Side-chain substitutions in a nanobody against a KilA-N domain-containing protein

The target is a KilA-N domain-containing protein from Trichomonas vaginalis.

Target sequence: MEKKLHAKDEVMKAKDKSIQKRIPRSVPKGKEKNYKYMIYTEEMENEEDRDMVMLHLVRRNNKSFYDLAKIYKSDRNWFYRENLPISMTPNEDVKQIVQDTLPQTHYDMKGCTILTFKEDLPLLKEKITEYFDNFKQVE

Starting nanobody sequence: EVQLVESGGGLVQAGGSLRLSCAASGSIFNIHYMGWYRQAPGKQRVVVASISREGRARYSNSVKGRFTISRDNAKNTVYLQMNSLKPEDTAVYYCWLLLLSGNQYWGQGTQVTVSS

Backbone model:
């Protein structure tokens, strides 16, 4: 357990009193935790492509996420975050992470889907997790 | 602390063949991909071929059918067999590896020159 607790606490607590506050009741519009983000998998139909996987990138508010409940509860749910600010552009940023991480021969992208290899998923998940973790700290 | 040692470049006539090799040494664990990029004068460095730990090869369209990549995991060595070489294949060829951590390493490059 690093001193990350210490350094983080100093910055955050020295800054304002609203930290301790009151269950924050007046959340600024556009800063609310309105959105859920999921990347879910789809298996390829052809046996020749069994080493590949389709990733579906979806951002939903609470109402529209209900339609994804079965996928969310299944093993197709590969990556999930909630309480995201509306200012994030996670689909564009995830696509950029893939492009920065892998050779161009290892993916194809169309709309909100990414075709890639199953063997690349652990590395991509690490990089995507870093992005979401660092975004919260910066924001 | 990771070193890539390339060999096999040189001058060859069009239609000829060359074989490049690259050995990785140092504190390397969990090599995900090994591969080759090339850079022609005045151009960007672009991927030529890559190969996974399981031996799955990927090729750029410009070299499919002419080049073959292979990998020896016990020696941490990657090979590029280049057949039916064309003047357009003239470039500095760079060995490349990607660790499962996401760290990338590059060789110093070896010149391949294909004369017409």
């Amino acid at each position: 357990m690093e001193k990350k607790l210490h350094a983080k606490d100093e910055v955050m607590k020295a800054k304002d009193k609203s930290i301790q506050k009151r269950i924050p009741r007046s959340v600024p519009k556009g800063k609310e935790k309105n959105y859920k983000y999921m990347i879910y998998t789809e298996e390829m139909e052809n046996e020749e492509d069994r080493d590949m996987v389709m990733l579906h990138l979806v951002r939903r508010n609470n109402k529209s996420f209900y339609d994804l409940a079965k996928i969310y509860k299944s093993d197709r749910n590969w990556f999930y975050r909630e309480n995201l600010p509306i200012s994030m552009t996670p689909n564009e940023d995830v696509k950029q992470i893939v492009q920065d991480t892998l050779p161009q021969t290892h993916y194809d992208m169309k709309g909100c889907t990414i075709l890639t290899f199953k063997e690349d998923l652990p590395l991509l998940k690490e990089k995507i997790t870093e992005y979401f973790d660092n975004f919260k700290q910066v924001e | 602390e990771v070193q890539l040692v390339e060999s096999g470049g040189g001058l060859v006539q069009a239609g000829g063949s060359l074989r490049l090799s690259c050995a990785a040494s140092g504190s390397i664990f969990n090599i995900h991909y090994m591969g080759w990029y090339r850079q022609a004068p005045g151009k960007q460095r672009v991927v030529v071929a890559s190969i996974s730990r399981e031996g799955r090869a990927r090729y750029s369209n410009s070299v499919k059918g002419r080049f073959t990549i292979s990998r020896d995991n016990a020696k941490n060595t990657v090979y590029l067999q280049m057949n039916s070489l064309k003047p357009e294949d003239t470039a500095v060829y760079y060995c490349w590896l990607l660790l499962l951590s996401g760290n990338q390493y590059w060789g110093q490059g070896t010149q391949v020159t294909v004369s017409s």

Nothing here has been measured in an assay; all structures and effects on binding are a model's predictions.

1. Alanine in place of Leu98, in the nanobody's CDR3, is expected to hurt binding. The leucine rests against Leu123 on a target helix, and a methyl group is probably too short to preserve this nonpolar contact. The candidate cannot be placed reliably on the target, and the starting design remains the parent sequence.

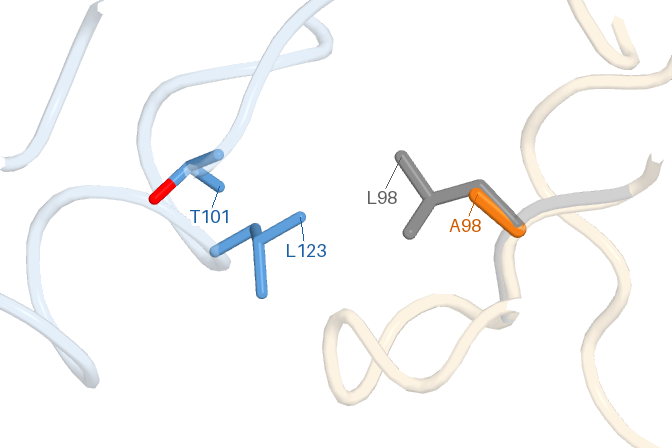
Alanine (orange) in place of the nanobody's Leu98 (gray), with target residues Thr101 and Leu123 in blue. The close-ups each come from a single predicted structure, whose polar contacts are dashed; only those that persist from model to model count as bonds in the text.

2. Arginine in place of Tyr33 in CDR1, with aspartate in place of Ser52 in CDR2, is disfavored by the calculation. The tyrosine hydrogen-bonds to the target's His106, Glu119 and Asp120, whereas the serine has no steady partner. With two substitutions and an uncertain binding geometry, the loss cannot be assigned to either.

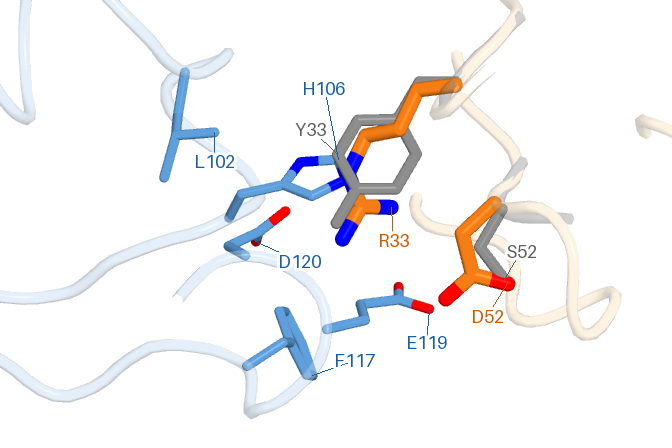
Arginine and aspartate in place of the nanobody's Tyr33 and Ser52, with target His106, Glu119 and Asp120.

3. With glutamate in place of Leu98, the nanobody is predicted to bind more weakly. No dependable pose emerges, but a carboxylate is a poor partner for the target's Leu123. Together with the alanine result, this suggests that the position needs nonpolar bulk.

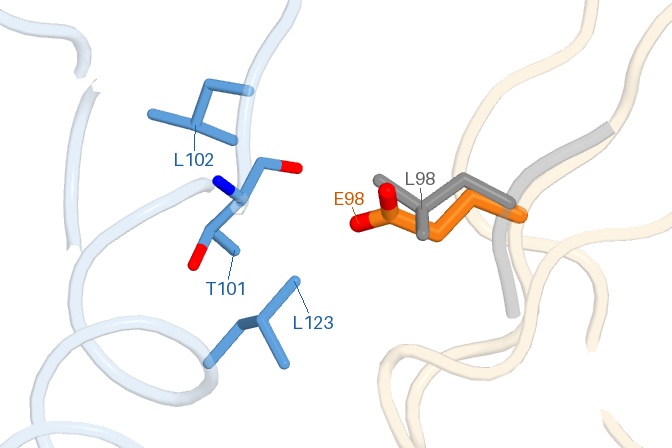
Glutamate in place of the nanobody's Leu98, with target Thr101, Leu102 and Leu123.

4. A candidate with phenylalanine in place of Tyr33 and aspartate in place of Asn103, in CDR3, is inferior by the score. Phenylalanine keeps the ring but lacks the hydrogen-bonding hydroxyl, while aspartate adds charge where the asparagine has no lasting contact. The missing hydroxyl is a plausible cause, although the pose is unresolved and the pair does not isolate it.

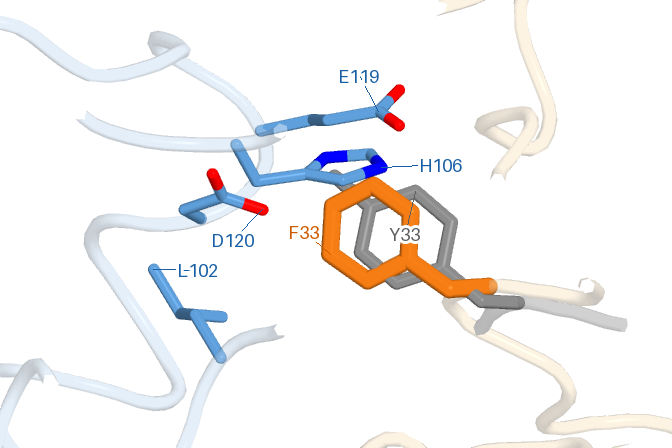
Phenylalanine in place of the nanobody's Tyr33, with target His106, Glu119 and Asp120.

5. Leucine in place of Gly102, in CDR3, is disfavored by the calculation. The glycine only grazes the target's Leu123 and Lys127. There may be no room for a side chain, or the loop may need glycine's backbone freedom; the modelled complex is too uncertain to distinguish these explanations.

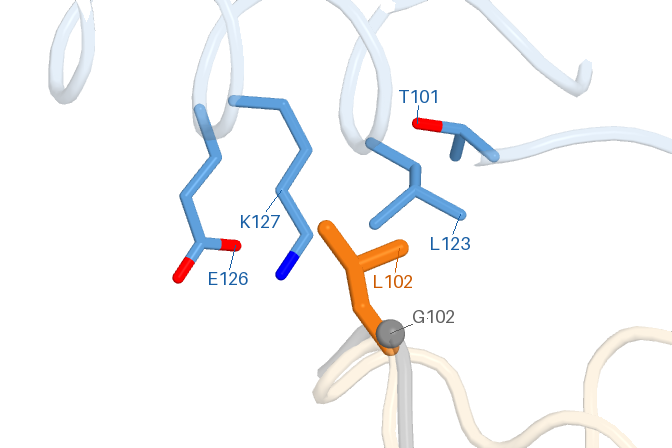
Leucine in place of the nanobody's Gly102, with target Leu123, Glu126 and Lys127.

6. With aspartate in place of Ser50 and valine in place of Arg58, both in CDR2, the nanobody is predicted to bind far more tightly. The serine merely brushes the target's Thr105 and His106, whereas the aspartate lies against that histidine and hydrogen-bonds to it. Valine gives up the arginine's salt bridge to target Asp51, keeps its contacts with target His106 and Phe117, and adds Thr105. The nanobody's framework residue Val47 also settles against that threonine, while its Tyr33 loses the hydrogen bond to the histidine. A closer fit around this helix appears to outweigh the lost bonds, though neither substitution can be credited alone. Both enter the parent sequence.

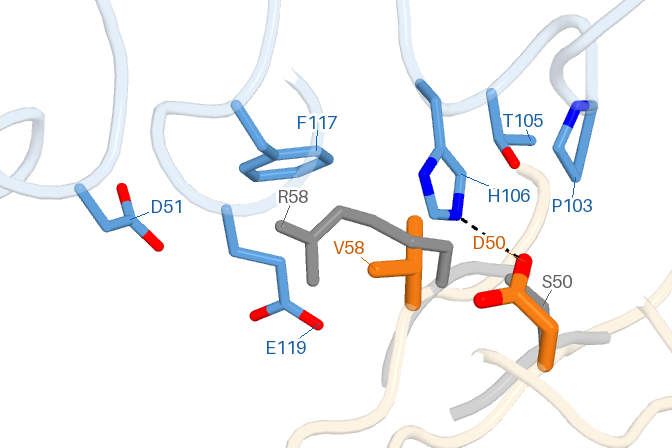
Aspartate and valine in place of the nanobody's Ser50 and Arg58, with target Asp51, Thr105, His106 and Phe117.

7. Arginine in place of Gly102 is far inferior to the new parent sequence by the score. The glycine's light contact with target Leu123 and Lys127 gives way to a complex that cannot be modelled with confidence. Repulsion from the lysine could contribute, but uncharged leucine also loses here, which points to size or backbone shape.

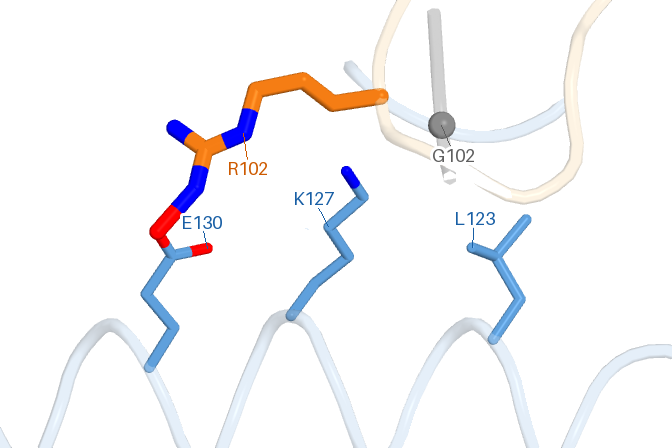
Arginine in place of the nanobody's Gly102, with target Leu123, Lys127 and Glu130.

8. Arginine in place of His32 in CDR1, combined with phenylalanine in place of Leu99 in CDR3, is expected to hurt greatly. The histidine sits against target Glu119 and hydrogen-bonds to target Asp120, while the leucine just reaches target Leu123. Arginine would suit the acidic pair in charge, but the candidate finds no convincing pose, and either larger side chain could be responsible.

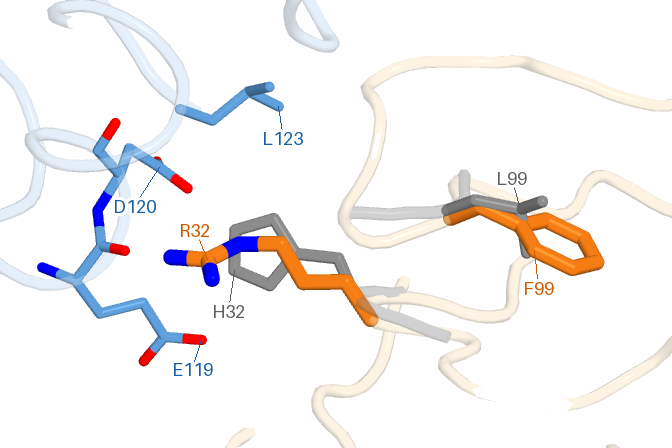
Arginine and phenylalanine in place of the nanobody's His32 and Leu99, with target Glu119, Asp120 and Leu123.

9. Lysines in place of the nanobody's Tyr33 and Gln104 are strongly disfavored by the calculation. In the parent sequence, the tyrosine hydrogen-bonds to target Glu119 and Asp120, and the CDR3 glutamine to the backbone of target Asp100. Disturbing both polar attachments may explain the loss, but the lysines' own contacts cannot be determined.

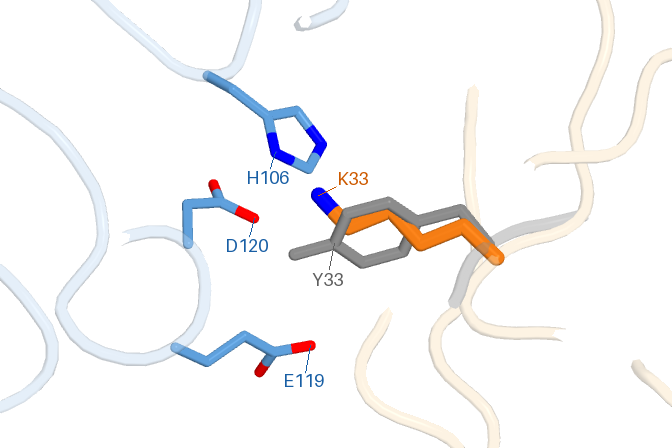
Lysine in place of the nanobody's Tyr33, with target His106, Glu119 and Asp120.

10. Tryptophan in place of Gly102 gives a candidate predicted to bind much more weakly. Once more, replacing the glycine beside target Leu123 and Lys127 leaves no trustworthy pose. Aliphatic, charged and aromatic replacements all lose, consistent with a tight space or a loop conformation that depends on glycine.

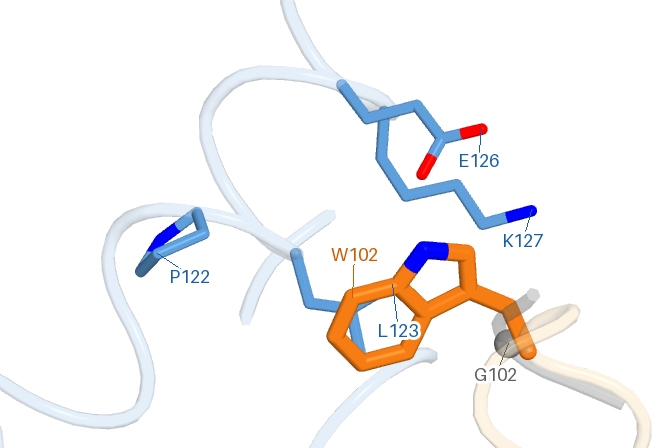
Tryptophan in place of the nanobody's Gly102, with target Pro122, Leu123, Glu126 and Lys127.

11. Arginine in place of Leu100, in CDR3, is expected to help and is carried forward. Old and new side chains alike make only glancing contact with the target's Leu123 and Glu126, so the contacts do not explain the gain. Arginine may be better solvated here or loosely attracted to the glutamate, but no salt bridge appears.

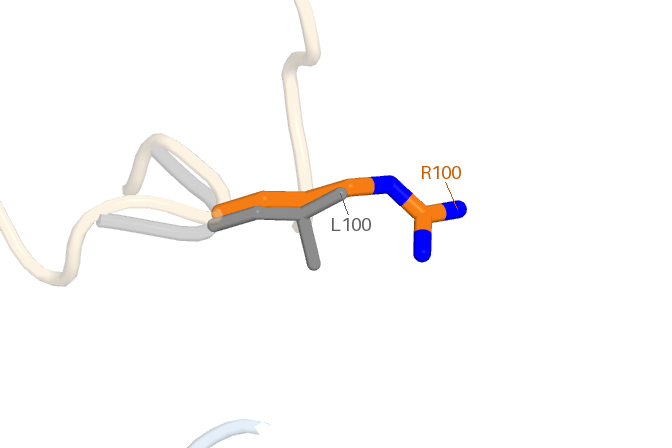
Arginine in place of the nanobody's Leu100, with no target residue near enough to be drawn.

12. Valine in place of Ser52, together with proline in place of Leu98, is far inferior by the score. The serine lies at the fringe of target Glu119, and the leucine presses against target Leu123. Proline could sacrifice that packing and distort CDR3, but the candidate has no reliable pose, and the valine may matter as much.

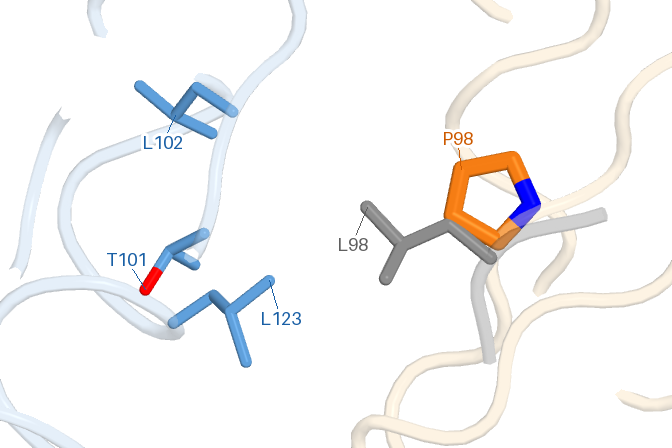
Proline in place of the nanobody's Leu98, with target Thr101, Leu102 and Leu123.

13. Phenylalanine in place of Tyr33, now on its own, is expected to hurt severely. At this stage the tyrosine lies against target His106, Glu119 and Asp120 and hydrogen-bonds to the aspartate. Removing only the hydroxyl leaves the nanobody's placement in doubt, suggesting that this acidic patch needs a hydrogen-bond donor.

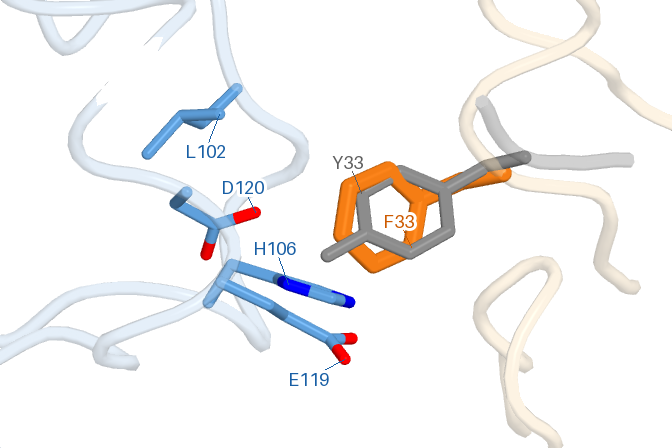
Phenylalanine in place of the nanobody's Tyr33, with target Leu102, His106, Glu119 and Asp120.

14. Valine in place of Ser52, also alone, is heavily disfavored by the calculation. Like the serine, it scarcely meets target Glu119. Elsewhere, the nanobody's Arg56 gains a salt bridge to target Asp51, and its Glu54 no longer sits near the like charge of target Glu119. Both changes look beneficial, so the contacts leave the loss unexplained. The result also means that proline cannot be singled out in candidate 12.

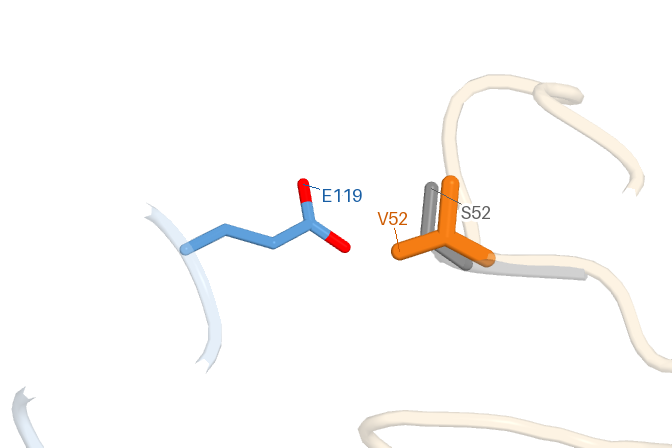
Valine in place of the nanobody's Ser52, with target Glu119.

15. Serine in place of Phe29 in CDR1, with isoleucine in place of Arg53 in CDR2, is superior by the score, and both join the parent sequence. Neither position holds a steady contact with the target before or after. An indirect effect on loop shape is possible, but the cause and each substitution's share are unknown.

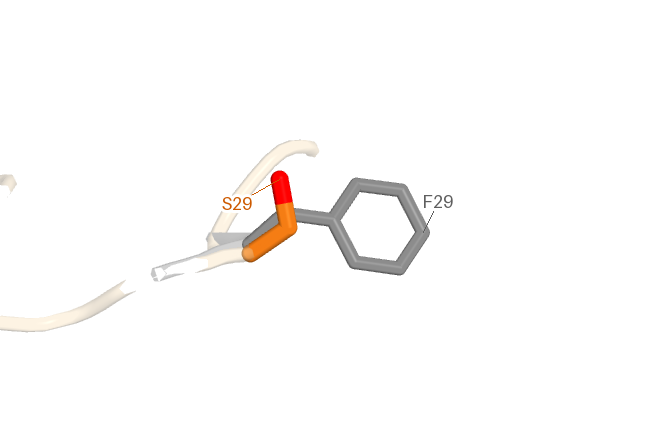
Serine in place of the nanobody's Phe29, with no target residue near enough to be drawn.

16. Arginine in place of Tyr33, this time unaccompanied, is predicted to bind about as tightly as the parent sequence, which keeps its tyrosine. The tyrosine contacts target His106 and hydrogen-bonds to target Asp120; arginine also lies against the histidine, but hydrogen-bonds to it and forms a salt bridge with target Glu119. The backbone hydrogen bond between the nanobody's Ser101 and target Lys127 is lost. One set of polar contacts seems to compensate for another, an exchange unavailable to phenylalanine. The loss in candidate 2 may therefore reflect its aspartate or its different parent sequence.

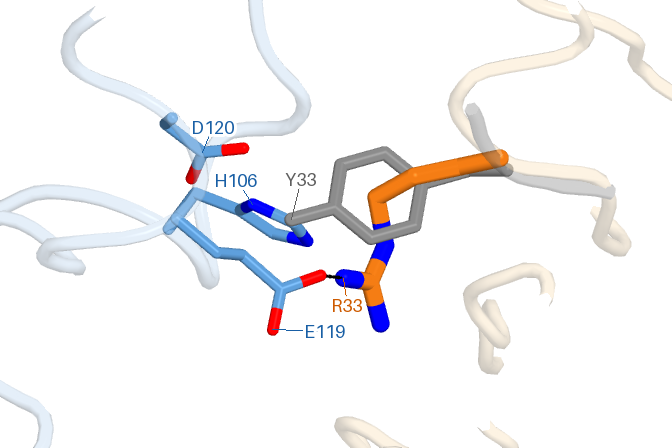
Arginine in place of the nanobody's Tyr33, with target His106, Glu119 and Asp120.

The best design is candidate 15, which differs from the start by Ser29, Asp50, Ile53, Val58 and Arg100. It has a confidently modelled interface and is predicted to bind far more tightly than the starting nanobody.

Final sequence: EVQLVESGGGLVQAGGSLRLSCAASGSISNIHYMGWYRQAPGKQRVVVADISIEGRAVYSNSVKGRFTISRDNAKNTVYLQMNSLKPEDTAVYYCWLLLRSGNQYWGQGTQVTVSS

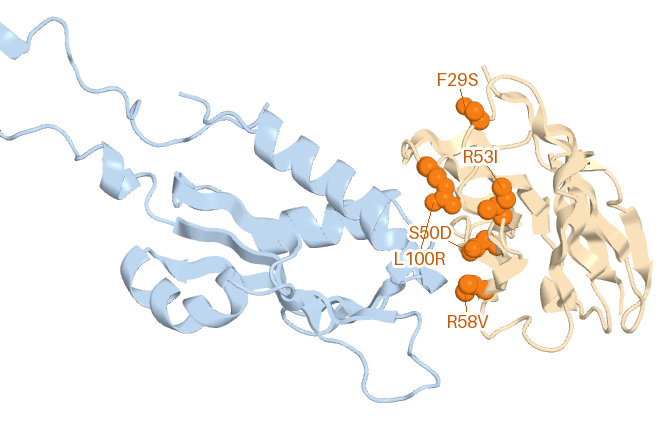
The final complex, with the target in pale blue, the nanobody in pale orange and the substituted side chains as orange spheres.

The predictions favor compact nonpolar side chains and a hydrogen-bond partner around the target's Thr105, His106 and Phe117, supplied by the nanobody's Val47, Val58 and Asp50. The target's acidic Glu119 and Asp120 suit donors and positive charge, provided by the nanobody's His32, Tyr33 and Arg56, with arginine a comparable alternative at position 33. In CDR3, Trp96 rests on target Pro103, while the nanobody's Ser101 and Gln104 hydrogen-bond to target Lys127 and Asp100, respectively.

At the margins of the nanobody's interface, the calculation prefers Arg100 and the pair Ser29 and Ile53. It also favors keeping Leu98, although that residue's packing against target Leu123 is not among the final design's main contacts. It disfavors a ring without a donor at nanobody position 33, a small or acidic residue at 98, valine at 52 and bulky replacements for Gly102. Those last two positions hardly touch the target, yet changing them can carry a large predicted cost.